The target was an ACT domain-containing protein from a Rhodospirillaceae bacterium.

Target sequence, possibly a single domain: MSARTETSQTTEQTDPSAFPEAASHYFQIQTVADPSALSRVMELFAQRSLLPVEVSCKHVCHADGDDLHIHIAINDLCPNIAANLAARMRNIVPVTRVVLEPAEG

Starting nanobody, numbered sequentially along the chain: QVQLQESGGGLVQAGGSLRLSCAGSGRLTDNYLIAWFRQAPGKEREFVSSIELRLGYTVYRDSVKGRFTIARDNAANAVYLQMNSLKPEDTAVYYCAALSSSSGKVYWGQGTQVTVSS

Co-folded model of the target and the binder:
């Protein structure tokens, strides 16, 4: 519908970037070790023009299969957007687990 | 080009078993990762299990470990999900998905309903 241009009642003030709701978020992501896993996760940030402050990816090898552990830290993100990103990550085929900190409400 | 079709869903009593099958219209070659997801009413879709077809590695969501088994059936050009000790919380539409490592394309099935009654 109508976009977010209408914020009729703010208690003063407030634009979304001024709210305490915009905060640092941390994603802990586990995937099967498919070559496309990291890039599919990162594309979600690129599509929203979001730039994480830290990305790490560790390839964990063991005898009955490999997985990737991906950690992403990002500042100045609204919790609604963080939750949406986590939900989209969970629908990426190689992604097996996503934990968002602070926790989704 | 692969079209996926799930089958094997239905109504079952708690403690019962069902076997879901994900069949491909085109050949499911070793470069595919096959995954099962599920979505209960009013909830987000969630990962259940996956199998990497080249090496046979499997992953399970913690809540289904020991109860569900994913495996390839080469004769049927399919992957199945054996679901044992079913609980009401396993009730959901179950979707199969395939990711081709060679093309990067992802294909989704239409879903099959699993209902576990107490």
């Amino acid at each position: 519908m109508s976009a977010r241009t209408e914020t009729s009642q703010t208690t003063e003030q407030t634009d979304p970037s001024a709210f305490p709701e915009a905060a640092s978020h941390y994603f802990q992501i586990q995937t099967v070790a498919d070559p496309s896993a990291l890039s599919r996760v990162m594309e979600l940030f690129a599509q929203r023009s979001l730039l994480p402050v830290e990305v790490s990816c560790k390839h964990v090898c063991h005898a009955d299969g490999d997985d990737l552990h991906i950690h992403i830290a990002i500042n100045d993100l609204c919790p609604n957007i963080a939750a949406n990103l986590a939900a989209r990550m969970r629908n990426i085929v190689p992604v097996t687990r996503v934990v968002l900190e602070p926790a989704e409400g | 080009q692969v079209q996926l079709q799930e089958s094997g869903g239905g109504l079952v009593q708690a403690g019962g078993s069902l076997r879901l099958s994900c069949a491909g219209s085109g050949r499911l070659t070793d470069n595919y990762l096959i995954a099962w997801f599920r979505q209960a009413p009013g909830k987000e879709r969630e990962f259940v299990s996956s199998i990497e077809l080249r090496l046979g590695y499997t992953v399970y969501r913690d809540s289904v470990k020991g109860r569900f088994t994913i495996a390839r059936d080469n004769a049927a050009n399919a992957v199945y999900l054996q679901m044992n000790s079913l609980k009401p919380e396993d009730t959901a539409v179950y979707y199969c998905a395939a990711l081709s490592s060679s093309s990067g394309k992802v294909y989704w099935g239409q879903g099959t309903q699993v209902t576990v009654s107490s």

Every structure and outcome here is a computed prediction, with no binding measurements behind it.

## Step 1: positions 57 and 104

The binder changed from Y to R at position 57 in CDR2 and G to F at position 104 in CDR3. Y57 had rested against the target's D64 and G65, while G104's backbone hydrogen-bonded to the target's R40.

The pair seemed to help predicted binding, and this design became the incumbent, the best so far. R57 touched only G65, and F104 kept the backbone bond. Arginine may suit that aspartate-rich stretch of the target, but the contacts did not explain the gain.

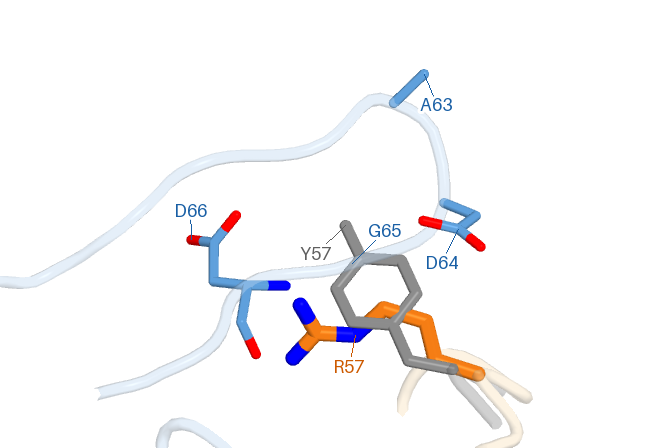
Y to R at position 57 near target residues A63 to D66, with the old side chain gray, the new one orange and the target blue. Here and below, any dashes link polar atoms that lie close in one sampled model; only those that persist from model to model count as bonds in the text.

## Step 2: positions 104 and 105

Next came F to W at position 104 and K to R at position 105. F104 had offered its backbone bond to the target's R40, which K105 only grazed.

Once both were in the sequence, predicted affinity was higher, making this the incumbent. W104 kept the bond and lay against the target's P35, S36 and S39, while R105 remained peripheral. The larger ring plausibly covered more surface, though neither change was tested alone.

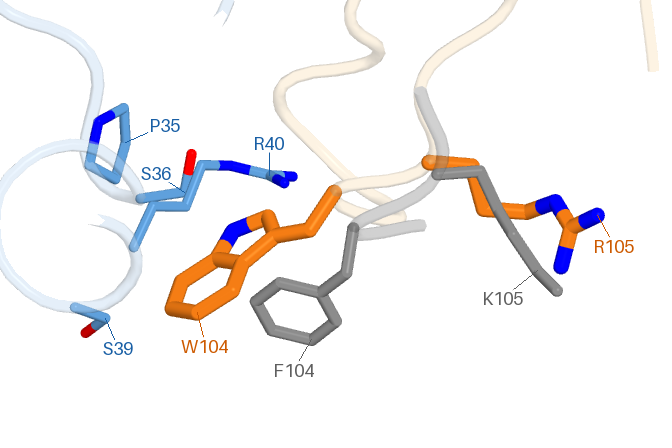
F to W at position 104 and K to R at position 105, with target residues P35, S36, S39 and R40.

## Step 3: positions 35 and 99

This step made A to G at position 35 in CDR1 and L to V at position 99 in CDR3. A35 had brushed the target's V93, and L99 had nestled against its D34, V93 and P94.

With these applied, modelled binding went down sharply, and the incumbent stayed. No reliable bound structure emerged. Both side chains shrank, perhaps leaving the nonpolar V93 and P94 poorly covered.

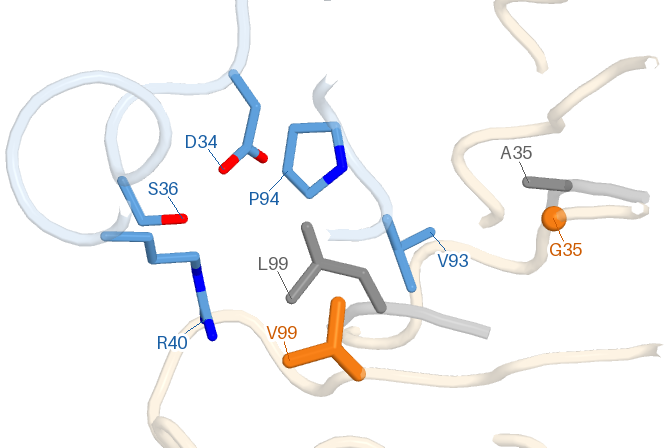
A to G at position 35 and L to V at position 99, near the target's D34, V93 and P94.

## Step 4: positions 57 and 99

The changes were R to L at position 57, which had touched the target's G65, and L to Y at position 99, which had covered its D34, V93 and P94.

They seemed to hurt predicted binding badly and were dropped. The variant could not be placed with confidence, so lost charge at 57 and extra bulk at 99 both remained possible causes.

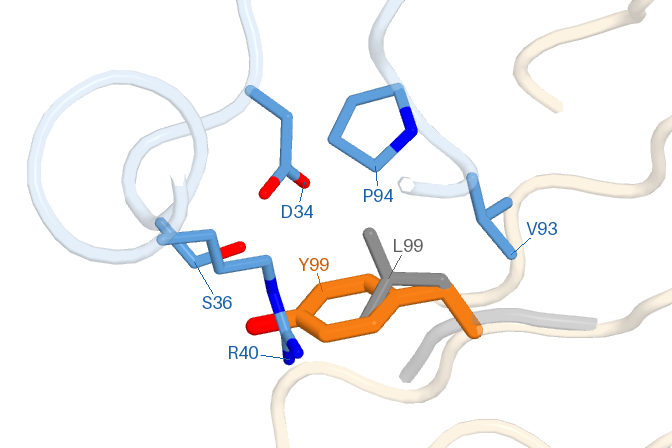
L to Y at position 99, overlaid on the earlier pose near the target's D34, V93 and P94.

## Step 5: positions 57 and 59

CDR2 received R to Y at position 57 and V to H at position 59. R57 had contacted the target's G65, and V59 its T96.

With both in place, expected affinity was about the same, so the incumbent stood. Y57 again met the target's D64 and G65, while H59 left T96 to touch V32 and hydrogen-bond to D67. This edge apparently accepted different contacts, unless a gain and a loss cancelled.

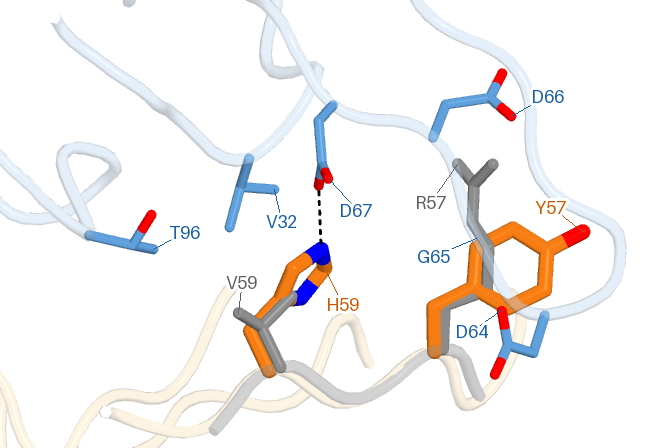
R to Y at position 57 and V to H at position 59, with the target's V32, D64, G65, D67 and T96.

## Step 6: positions 59 and 99

This step combined V to Y at position 59, beside the target's T96, with L to Y at position 99, over its D34, V93 and P94.

Computed binding fell steeply, and neither change was kept. Y59 still reached T96, and Y99 gained a hydrogen bond to D34 but lost V93. Elsewhere, the binder's L33 lost the target's P94, and the binder's R45 lost its hydrogen bond to the target's N91. The larger rings may have nudged the whole interface out of alignment.

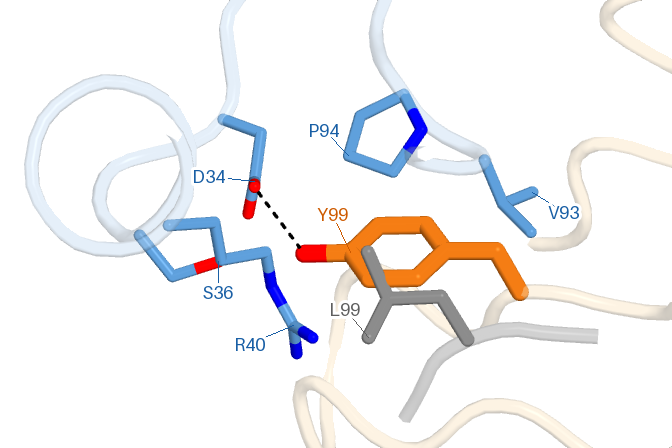
L to Y at position 99, with the target's D34, S36, R40, V93 and P94.

## Step 7: positions 33 and 50

The changes were L to K at position 33 in CDR1 and S to R at position 50 in CDR2. L33 had sat against the target's V32 and P94, while S50 skimmed V32.

The combination seemed very harmful to predicted binding and was discarded. There was no trustworthy complex to inspect, but long, charged side chains probably suited this nonpolar patch poorly.

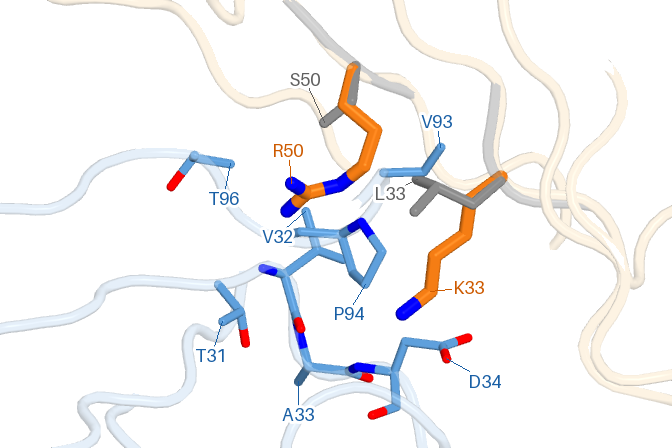
L to K at position 33 and S to R at position 50, overlaid on the earlier pose near the target's V32 and P94.

## Step 8: positions 33 and 101

Here the binder took L to F at position 33 and S to N at position 101 in CDR3. L33 had touched the target's V32 and P94, and S101 had hydrogen-bonded to its D34.

Once these were in, predicted affinity was far lower, and the incumbent remained. The binding geometry was uncertain. Phenylalanine is hydrophobic like leucine, so shape may matter at 33, although N101 could also have been responsible.

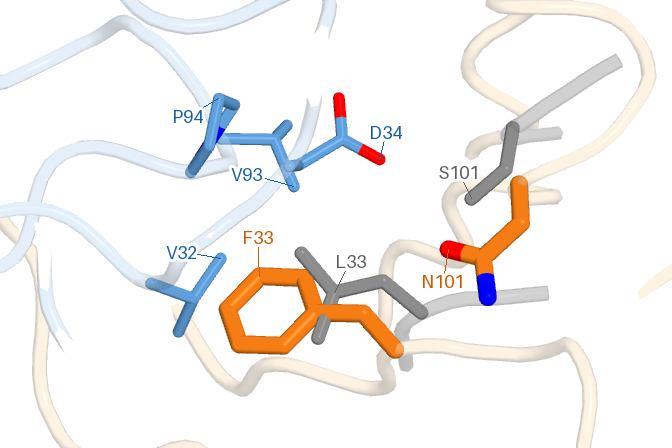
L to F at position 33 and S to N at position 101, near the target's V32, D34, V93 and P94.

## Step 9: positions 35 and 104

This step made A to D at position 35 and W to R at position 104. A35 had lightly touched the target's V93, while W104 covered its P35, S36 and S39 and made the backbone bond to R40.

Modelled binding dropped heavily, and the pair was set aside without a dependable structure. Burying an aspartate beside V93 could be costly, as could bringing another positive charge near R40.

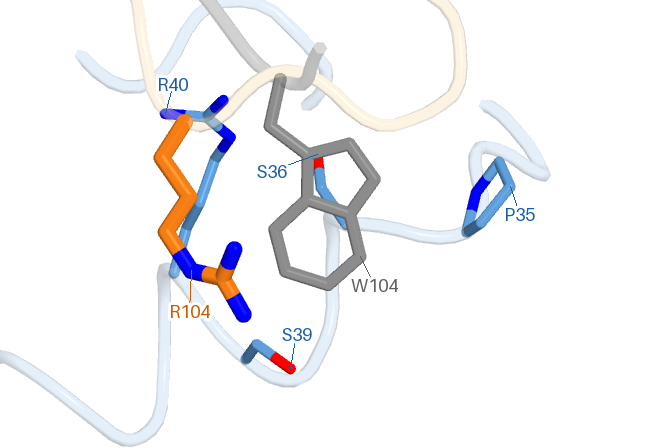
W to R at position 104, overlaid on the earlier pose beside the target's P35, S36, S39 and R40.

## Step 10: positions 59 and 101

The changes were V to N at position 59, next to the target's T96, and S to Q at position 101, which had hydrogen-bonded to its D34.

They seemed to matter little for predicted binding, and the incumbent held. N59 stayed against T96, while Q101 only brushed the target's A33 and D34. The serine's bond looked dispensable here, perhaps offset by a new one from the binder's R57 to the target's G65 backbone.

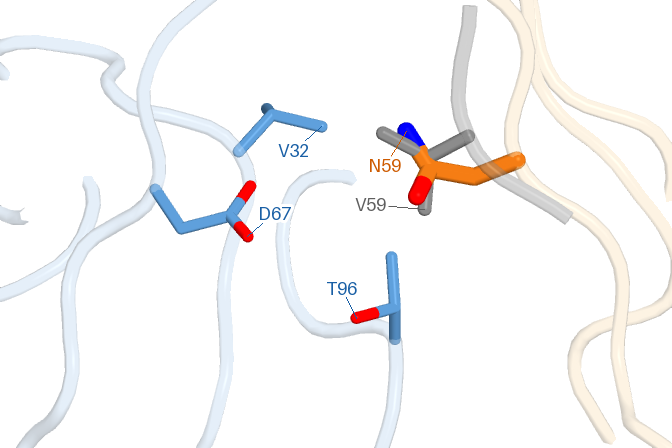
V to N at position 59, with the target's V32, D67 and T96.

## Step 11: positions 59 and 97

This step paired V to T at position 59 with A to K at position 97 in CDR3. V59 had touched the target's T96, and A97 its V93.

With both present, expected affinity was much lower, so neither was retained. No convincing complex formed in the model. Since 59 had tolerated polar residues, the likelier cause was lysine crowding a small, nonpolar space by V93.

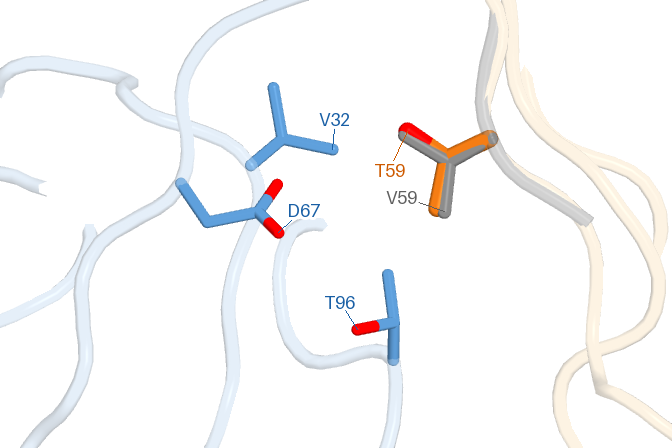
V to T at position 59, overlaid on the earlier pose near the target's V32, D67 and T96.

## Step 12: positions 33 and 104

The binder took L to K at position 33, against the target's V32 and P94, and W to Y at position 104, along its P35, S36, S39 and R40.

Computed binding went far down, leaving the incumbent in place and the variant's position unresolved. Position 104 had accepted other aromatics, so suspicion fell on K33, shared with step 7.

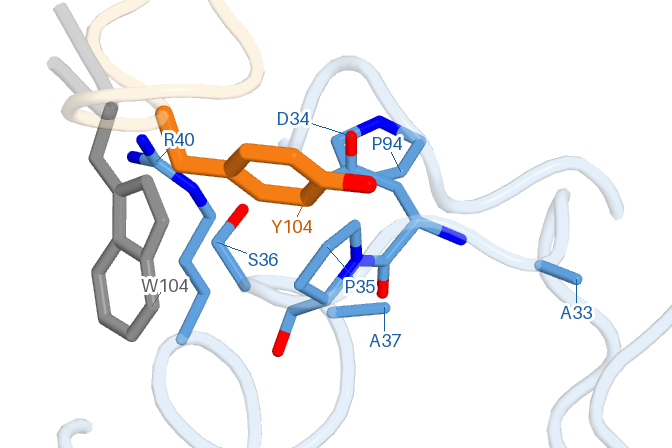
W to Y at position 104, overlaid on the earlier pose near the target's P35, S36 and R40.

## Step 13: positions 57 and 101

The changes were R to K at position 57, which had met the target's G65, and S to Y at position 101, which had bonded to its D34.

They seemed to damage predicted binding severely and were dropped. No reliable contacts were available to explain it. Lysine preserved the charge, so arginine's shape may have mattered, or tyrosine may have fitted poorly beside D34.

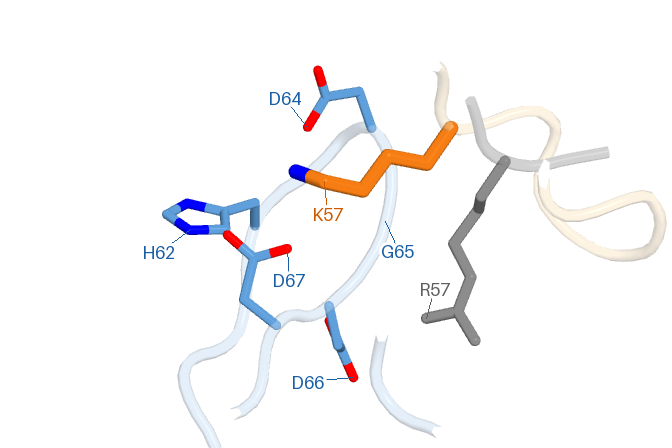
R to K at position 57, with target residues H62 and D64 to D67.

## Step 14: positions 50 and 57

This step made S to H at position 50, just within reach of the target's V32, and R to T at position 57, beside its G65.

Once both were introduced, predicted affinity was far lower, and the incumbent stayed. The binder's placement was unclear. As in step 7, a larger residue at 50 may have lacked room, though the shorter side chain at 57 could have contributed.

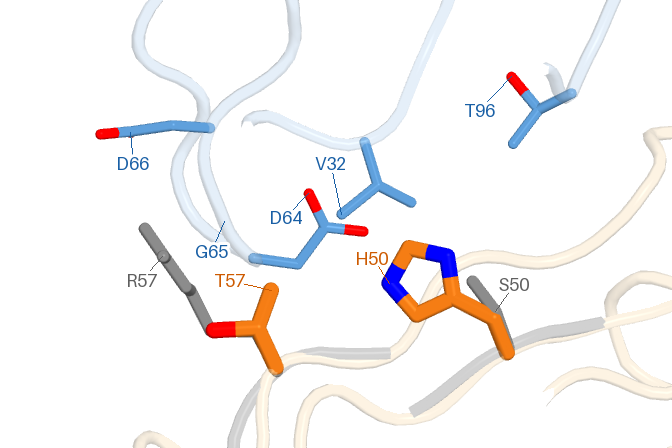
S to H at position 50 and R to T at position 57, overlaid on the earlier pose near the target's V32, D64 and G65.

## Step 15: positions 33 and 101

The changes were L to I at position 33 and S to K at position 101. L33 had contacted the target's V32 and P94, and S101 had hydrogen-bonded to its D34.

Modelled binding went down, and the pair was not kept. I33 touched V32 and D34 but missed P94, while K101 lay against D34 without forming a salt bridge. Even leucine's isomer may have covered the nonpolar patch less well.

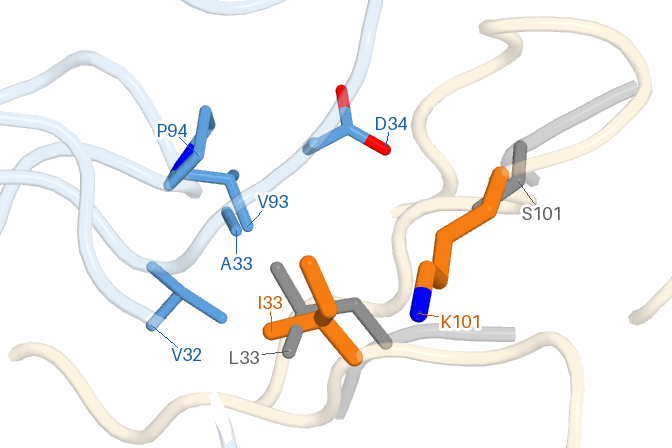
L to I at position 33 and S to K at position 101, with the target's V32, D34 and P94.

## Step 16: positions 52 and 104

This step combined E to K at position 52 in CDR2 with W to Q at position 104. E52 had rested on the target's V32, while W104 covered its P35, S36 and S39 and bonded to R40.

The pair seemed to help predicted binding and became the incumbent. K52 kept V32 and formed a salt bridge with the target's D34. Q104 retained only S36 and the backbone bond to R40, while the binder's L33, L55 and R57 gained the target's V93, D64 and H62, respectively. Reversing the charge near D34 was the likeliest benefit, though it was not isolated.

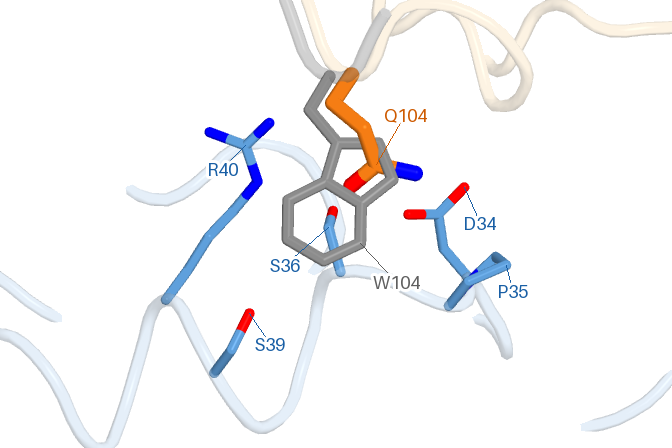
W to Q at position 104, with the target's D34, P35, S36, S39 and R40.

## Step 17: positions 58 and 99

The changes were T to M at position 58 in CDR2, which had no consistent target contact, and L to Y at position 99, which in this incumbent touched the target's D34 and P94.

With these in the sequence, expected affinity was much lower, and the incumbent stood. M58 made no consistent contact either. Y99 hydrogen-bonded to the target's D34 and S36 and reached R40, V93 and P94, but the binder's R57 lost its backbone bond to the target's D64. Tyrosine at 99 had now accompanied large predicted losses with three different partners, suggesting a poor fit despite its extra contacts.

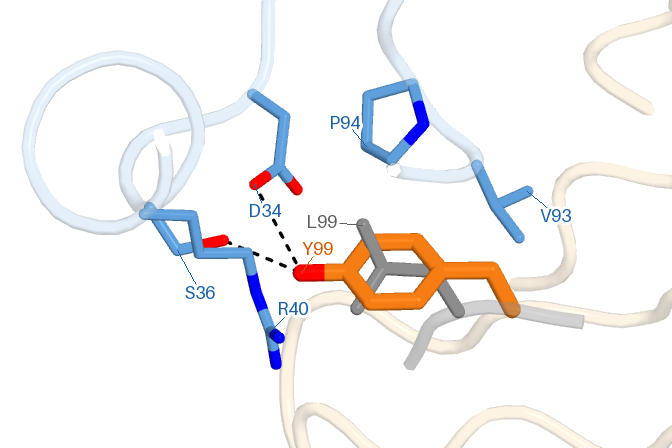
L to Y at position 99, near the target's D34, S36, R40, V93 and P94.

## Step 18: positions 57 and 99

This step made R to K at position 57 and L to K at position 99. R57 had lain along the target's H62, D64 and G65, with a backbone bond to D64 and salt bridges to D64 and D67. L99 had touched the target's D34 and P94.

Computed binding fell sharply, so both were discarded. No credible bound structure emerged. Lysine may have been a poor substitute both for arginine's broad hydrogen-bonding group and for leucine's nonpolar surface.

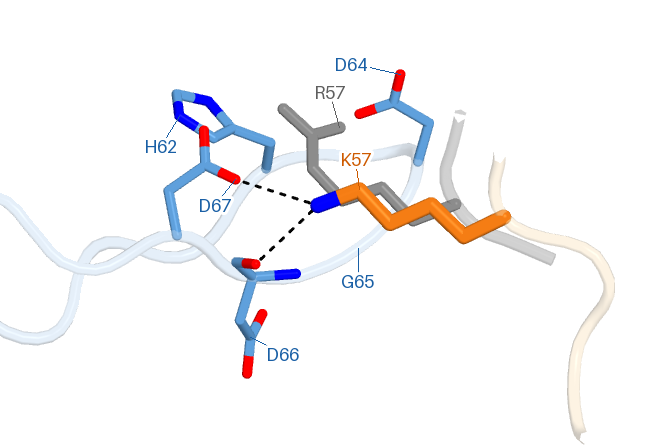
R to K at position 57, beside the target's H62, D64, G65 and D67.

## What this target wants

The best design came from step 16, with a confidently modelled interface and far better predicted binding than the start. It carried E to K at position 52, Y to R at position 57, G to Q at position 104 and K to R at position 105.

Final sequence: QVQLQESGGGLVQAGGSLRLSCAGSGRLTDNYLIAWFRQAPGKEREFVSSIKLRLGRTVYRDSVKGRFTIARDNAANAVYLQMNSLKPEDTAVYYCAALSSSSQRVYWGQGTQVTVSS

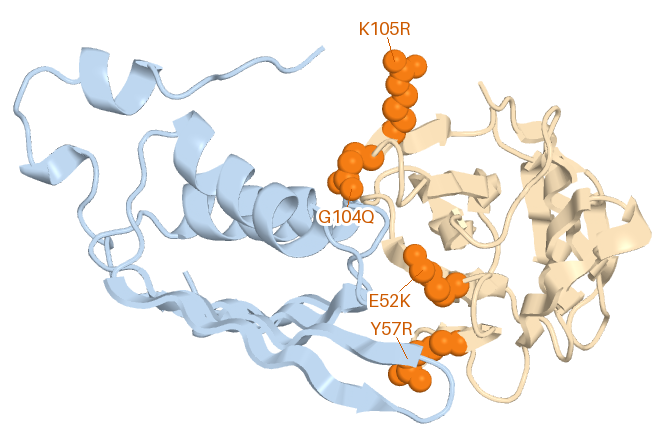
The whole final complex, with the target pale blue, the binder pale orange and the changed side chains as orange spheres.

The predictions favored close nonpolar coverage of the target's V32, V93 and P94. That meant leucine at binder positions 33 and 99, where every replacement came with a loss, and small residues at 35, 50 and 97. The binder's framework completed the surface, with F37 and W108 against the target's V93, F47 against T96 and R45 hydrogen-bonded to N91.

Around that patch, the predictions favored positive charge facing the target's aspartates: the binder's K52 by D34 and R57 by D64 and D67. Tyrosine was also workable at 57, whereas lysine, leucine and threonine appeared only in much poorer designs. Binder position 104 kept its backbone bond to the target's R40 with very different side chains, 59 tolerated histidine and asparagine, and 101 did well with serine or glutamine.

The predictions argued against adding charge or bulk within the nonpolar patch, or trimming the residues that cover it, even when a change brought new hydrogen bonds. Because changes always came in pairs, these preferences for individual positions remain inferences.